Scientist: The target is small ribosomal subunit protein eS6 from an unclassified Candidatus Micrarchaeota: MHRVKGDSMKIVFSDSKTGNSFQKEIEKAKESQLYGKTIGEKFDGGIIGLDGYTLEITGGSNREGTPMRKDVKGSRKTKAILGGGAGVRGLHRGQKIKKTVAGNTVGENTMQLNAKIAEAGAKPLADLGFTPKPKEAKPATEEKKK

The starting antibody Fv is: VH: QVQLQESGPGLVKPSETLSLTCTVSGFSLSSYHLHWVRQAPGKGLEWLGVIDTDRDTDYNTPFTSRLTISVDTSKNQFSLKLSSVTAADTAVYYCAREGLSYPDHWGQGTLVTVSS VL: EIVLTQSPDFQSVTPKEKVTITCRASQSVYAGLHWYQQKPDQSPKLLIKHADESASGIPSRFSGSGSGTDFTLTINSLEAEDAATYYCQQKFNDLITFGQGTKLEIK

Computed backbone of the complex, before any changes:
Amino acid sequence: MHRVKGDSMKIVFSDSKTGNSFQKEIEKAKESQLYGKTIGEKFDGGIIGLDGYTLEITGGSNREGTPMRKDVKGSRKTKAILGGGAGVRGLHRGQKIKKTVAGNTVGENTMQLNAKIAEAGAKPLADLGFTPKPKEAKPATEEKKK
Amino acid sequence: QVQLQESGPGLVKPSETLSLTCTVSGFSLSSYHLHWVRQAPGKGLEWLGVIDTDRDTDYNTPFTSRLTISVDTSKNQFSLKLSSVTAADTAVYYCAREGLSYPDHWGQGTLVTVSS
Amino acid sequence: EIVLTQSPDFQSVTPKEKVTITCRASQSVYAGLHWYQQKPDQSPKLLIKHADESASGIPSRFSGSGSGTDFTLTINSLEAEDAATYYCQQKFNDLITFGQGTKLEIK
């Protein structure tokens, strides 16, 4: 079973004033309003219910999890010679590798868009349905180890 | 209130560098993408380039070797330099601020004539 | 590189007529097509954003439609003050292009 039919793009946005992150799927019909925009561009938060807010694109990924990069033009997967940054790990000093990345442009294969709040609206995020996750009992396992 | 104002010499000699400054008020230069657009007399609008909030630039293809856009936040200014000008570069030059992926506020424009 | 071609280049029009201006993109820009009005000796003024959304303060007689490659600006019941040059504009993949312009004059 492939996840290609009616799956909607998810927007993950952050509030730099609080450090909180939130997410919301947008309606499939509204996705085309974002197509052609690039990392660093602003868009109207109303598309996800943030009336009066302005958001800025900071990154994203396609259906396969391939990350977008600001320094690579286009919306399609491409191989780029890279020295670091999104999608590139484990390089030695001065090393570059040829790596498949998604370009800087939002397209039809973009499944997740990362954004930050650029201008806040009149209503706080909680009034618009976005509240921080409550703390939970901590498990022993975390991402970090040696 | 958002305002943009172009300034610079109205006459430039061929082969020299055209240098313009856009002085802004009512917004932070560091928060918006900033554009230069020109219009030759009796002709249409021609986009020259943009500088983004990270100070990365994108230039229209015919200008990539001649155009430099830069920002001076301490003076609330951003600038255009176009080298090796010819009569074909005679135009009204506009600076503009980008809101939501389109220029939403424009300066009133300044005419630059390239003539010996 | 995306080229925008407007039609017509020039039209002489009578007040109260319906006027239609088209813009064709050389490749899909989805909904990323915007319309500007420029009167003589003035800066361009945004009319329509994202193909069909009116900018703030724009009279309701201006409307836009289309997506992909074919776009239309419509002026229902033209007013004398609408005599101007109209431009379509796109921004896709950080690059802006304008159409060549459509000049409307009043008969």

How does it sit?

Colleague: Every structure and outcome here is computed, not measured. With each chain numbered sequentially, heavy Asp52, Asp54 and Asp58 pair with target Lys70 or Lys73. Heavy Leu100 lies against target Lys42 to Asp44, and light Tyr30 against target Tyr35 and Glu108. Target Glu41 pairs with light Lys91, near heavy Glu98 and light Asp94.

Scientist: How do heavy Asp58Ser and Leu100Trp with light Tyr30Phe and Phe92Trp affect complex formation?

Colleague: It is predicted to be strongly disfavoured. No reliable pose emerges, but the groups that bond to target Lys73 and Glu108 are removed, which may contribute.

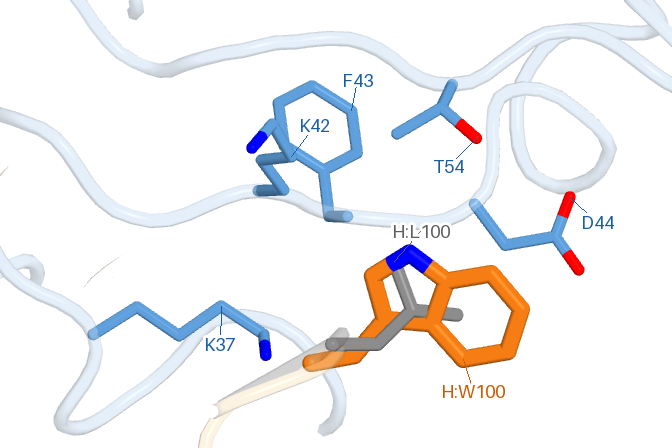
Heavy Leu100Trp overlaid on the earlier pose near target Lys42 and Phe43, with the old side chain gray, the new orange and target residues blue. These views use one predicted model apiece and draw its polar contacts as dashes; the description keeps to bonds found in a majority of the models.

Scientist: What are heavy Asp54Asn and Leu100Phe with light Phe92Leu and Asp94Gly likely to do to binding?

Colleague: Likely diminish it greatly. The placement is uncertain, though removing acidic partners of target Lys70 and Lys73 plausibly costs attraction.

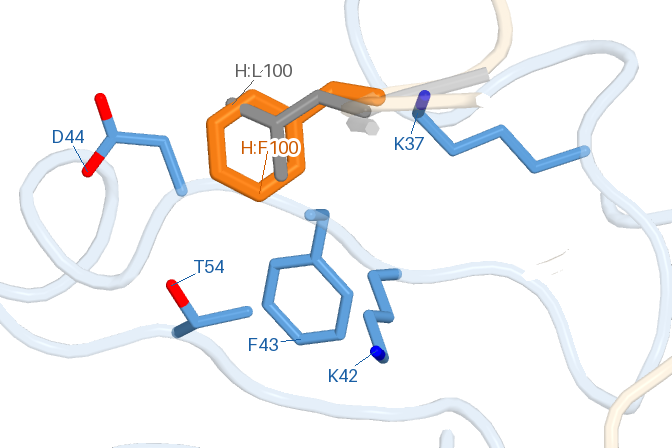
Heavy Leu100Phe beside target Lys42, Phe43 and Asp44.

Scientist: Where does the variant with heavy Asp56Leu, Gly99Tyr and Leu100Gln plus light Asn93Tyr land against the reference, our best so far?

Colleague: Far below it in the predictions, with no dependable pose. Polar glutamine may replace leucine's packing poorly, or the tyrosines may crowd the interface.

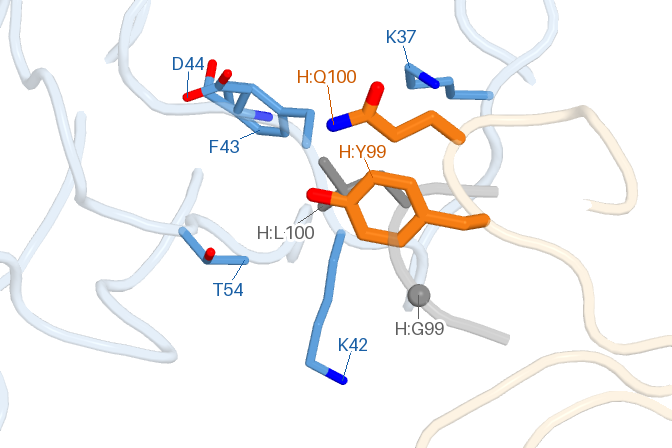
Heavy Leu100Gln and Gly99Tyr near target Lys42 and Phe43.

Scientist: Which way do heavy Tyr32His, His33Tyr and Glu98Gln with light Gly32Asn shift affinity?

Colleague: Upward, by prediction, making this the reference. Heavy Gln98 replaces a like-charge encounter with target Glu41 by a hydrogen bond. Heavy Tyr33 bonds to the target backbone at Ile39 and rests on Gly40 and Glu41, while light Asn32 adds a bond to target Tyr35's backbone. Heavy His32 gives up the bond to target Glu119. Relieving repulsion may help, but no mutation is isolated.

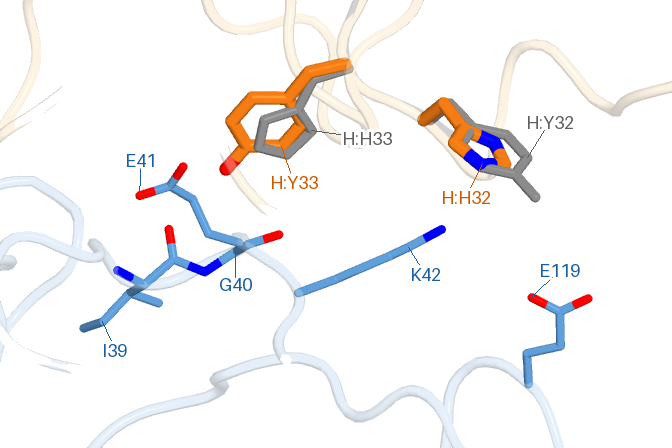
Heavy His33Tyr and Tyr32His with target Ile39, Gly40, Glu41 and Glu119.

Scientist: What happens to complex formation with heavy Tyr33Arg, Gly99Asp and Ser101Tyr plus light Phe92Trp?

Colleague: It is predicted to be disfavoured. Heavy Arg33 gains a salt bridge to target Glu41 but loses the Ile39 bond. Heavy Tyr101 trades bonds to target Lys37 and Glu41 for packing and a backbone bond to Asp44, and heavy Asp52 loses target Lys70. The losses apparently outweigh the gains.

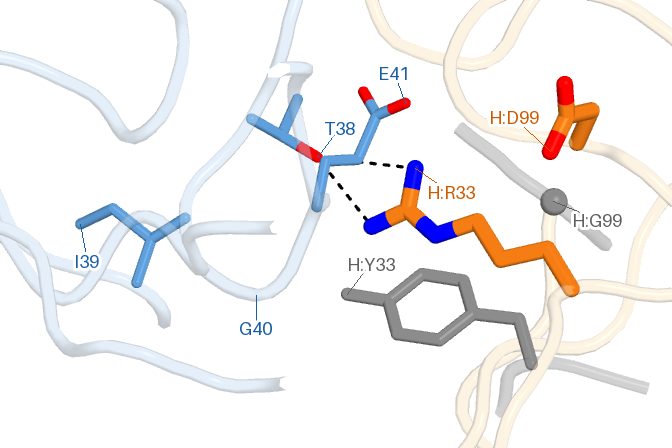
Heavy Tyr33Arg and Gly99Asp with target Thr38 to Glu41.

Scientist: What's heavy Thr53Lys likely to do to binding?

Colleague: Likely little, so it isn't kept. Threonine only grazes target Glu56, whereas lysine forms a salt bridge. Light Asp94 also ends up near target Glu41, perhaps offsetting that.

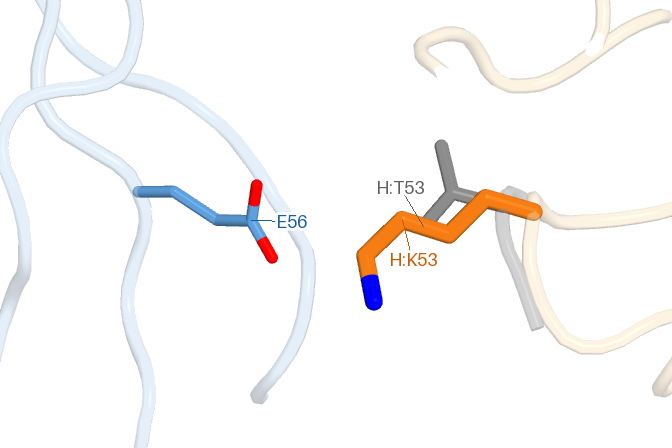
Heavy Thr53Lys beside target Glu56.

Scientist: Where do heavy Tyr33Lys and Ser101Thr with light Asn32Gly and Ala51Ser land?

Colleague: Far below the reference, as modelled. The pose is unresolved, but losing the side chains that bond to the target backbone at Ile39 and Tyr35 could matter.

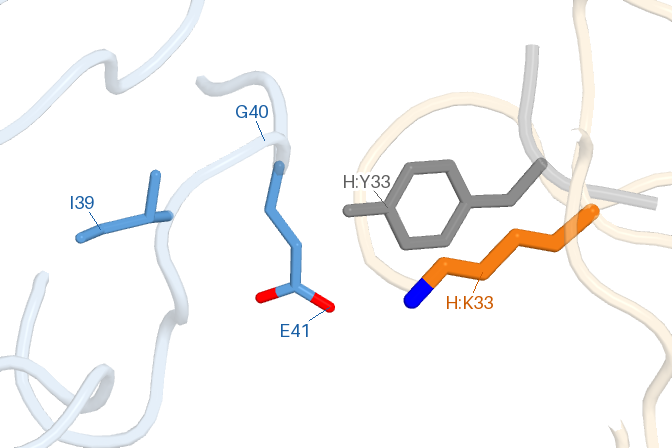
Heavy Tyr33Lys with target Ile39, Gly40 and Glu41.

Scientist: Predict the affinity shift for heavy Asp58Glu with light Tyr30Phe, Lys91Asp and Phe92Met.

Colleague: Downward; affinity likely drops sharply. No trustworthy pose results. Light Asp91 puts an acid where lysine pairs with target Glu41, so repulsion is one possible cause.

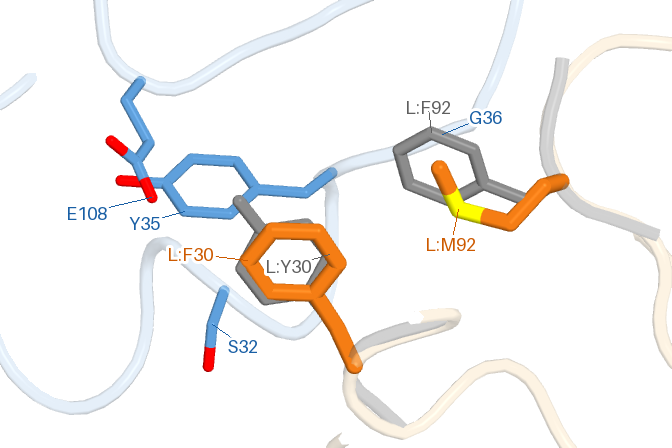
Light Tyr30Phe and Phe92Met overlaid on the earlier pose near target Tyr35, Gly36 and Glu108.

Scientist: How does light Phe92Tyr affect complex formation?

Colleague: It is predicted to leave it about the same, and the reference stands. Either ring lies against target Tyr35 and Gly36, so the hydroxyl seems to add nothing.

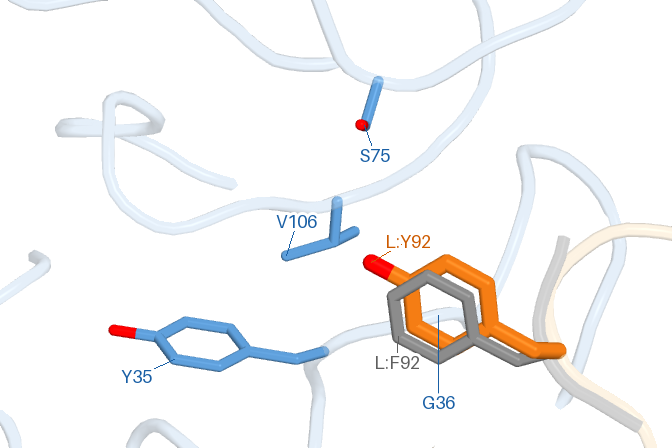
Light Phe92Tyr beside target Tyr35 and Gly36.

Scientist: What should heavy Asp54Lys and Ser101Ala with light Tyr30Phe and Lys91Arg do to binding?

Colleague: Likely diminish it severely. Without a credible pose, I can only infer that heavy Lys54 repels target Lys70, and that the missing hydroxyls cost bonds to target Lys37, Glu41 and Glu108.

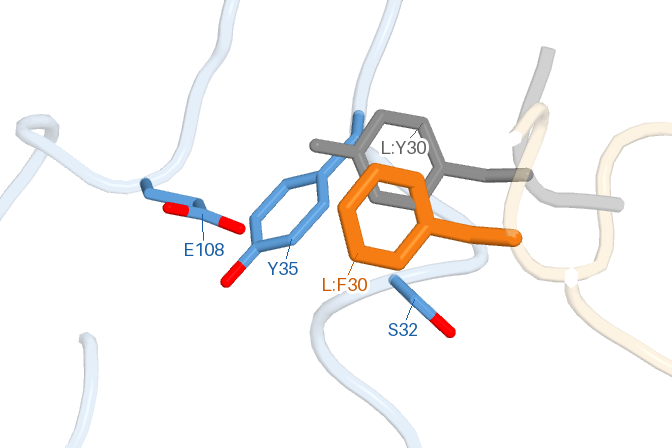
Light Tyr30Phe with target Ser32, Tyr35 and Glu108.

Scientist: Where does the light Asn93Gly variant land?

Colleague: Above the reference in the predictions, so it takes over. The backbone bond to target Gly36 stays, while the bond to target Thr105 goes. The contacts don't explain the gain; glycine may let the loop settle more easily.

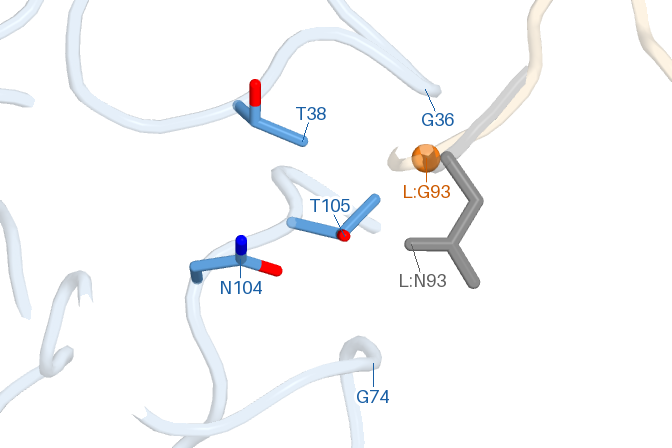
Light Asn93Gly near target Gly36 and Thr105.

Scientist: Which way does affinity move with heavy Thr53Lys plus light His50Glu, Asp52Thr and Ala55Val?

Colleague: Upward; it likely rises, and all four carry forward. Heavy Lys53 gains a salt bridge to target Glu56 and a bond to Gly40's backbone. Light Glu50 pairs with target Lys37, which histidine hardly reaches, while light Thr52 and Val55 make no lasting contact. Heavy Thr53Lys alone is neutral in the earlier background, so light Glu50 may contribute, but nothing isolates it.

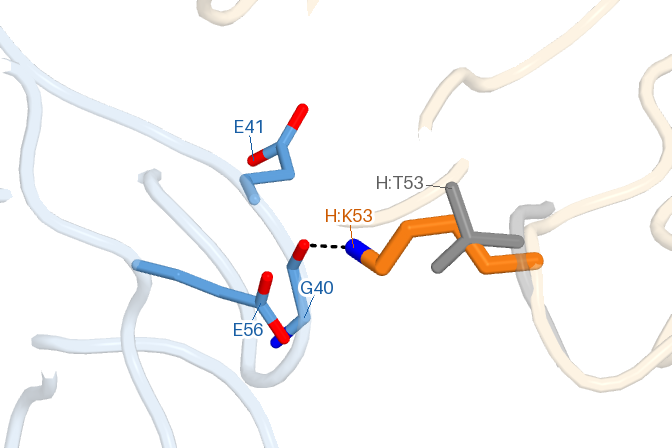
Heavy Thr53Lys with target Gly40, Glu41 and Glu56.

Scientist: Predict complex formation for heavy Leu100Asp with light Tyr30Phe, Phe92Met and Gly93Ser.

Colleague: It is expected to be strongly disfavoured. Heavy Asp100 loses target Phe43, light Phe30 loses the bond to target Glu108, and light Met92 leaves target Tyr35 and Thr105. New bonds, including light Ser93's to target Thr105, apparently cannot compensate.

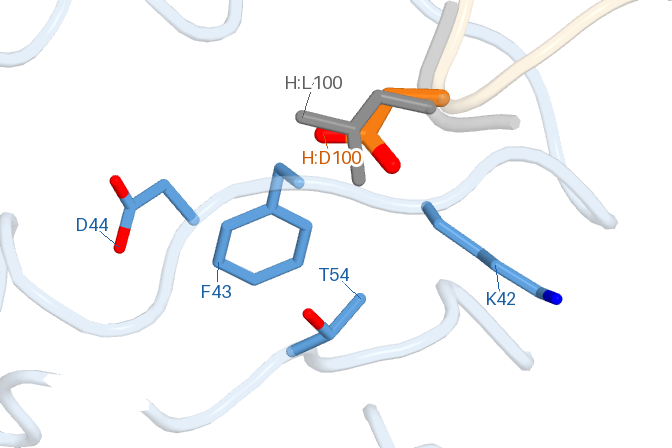
Heavy Leu100Asp beside target Lys42, Phe43 and Asp44.

Scientist: What are heavy Asp56Ala and Asp58Trp with light Tyr30Ile and Phe92Ser likely to do to binding?

Colleague: Likely diminish it greatly. The heavy mutations remove salt bridges to target Lys70 and Lys73, and light Asp94 loses Lys73 too. Light Ile30 cannot bond to target Glu108, and light Ser92 gives up nearly all the ring's packing.

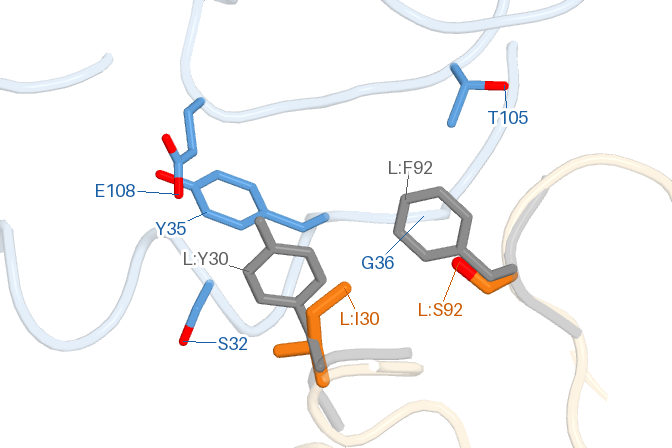
Light Tyr30Ile and Phe92Ser with target Tyr35, Gly36 and Glu108.

Scientist: Which design is best overall?

Colleague: The one carrying heavy Tyr32His, His33Tyr, Thr53Lys and Glu98Gln with light Gly32Asn, His50Glu, Asp52Thr, Ala55Val and Asn93Gly. It is predicted to be far better than the start, with a confidently modelled interface: VH: QVQLQESGPGLVKPSETLSLTCTVSGFSLSSHYLHWVRQAPGKGLEWLGVIDKDRDTDYNTPFTSRLTISVDTSKNQFSLKLSSVTAADTAVYYCARQGLSYPDHWGQGTLVTVSS VL: EIVLTQSPDFQSVTPKEKVTITCRASQSVYANLHWYQQKPDQSPKLLIKEATESVSGIPSRFSGSGSGTDFTLTINSLEAEDAATYYCQQKFGDLITFGQGTKLEIK

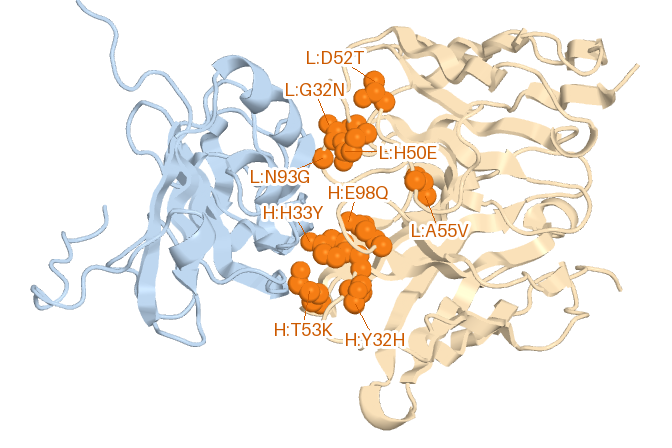
The final complex, target pale blue and binder pale orange, with side chains that differ from the start as orange spheres.

Scientist: So what does this target want?

Colleague: The predictions favour matched charges: acids at heavy 52, 54 and 56 for target Lys70, at heavy 58 and light 94 for target Lys73, and at light 50 for target Lys37. Lysines at light 91 and heavy 53 meet target Glu41 and Glu56, with neutral glutamine at heavy 98 beside Glu41.

They also favour heavy Tyr33 and light Asn32 bonding to the target backbone, serine at heavy 101, glycine at light 93, and packing from heavy Leu100, light Tyr30 and phenylalanine or tyrosine at light 92. They argue against removing or reversing paired charges, and against replacing heavy Leu100 or light Tyr30, though those warnings come from variants with several mutations at once.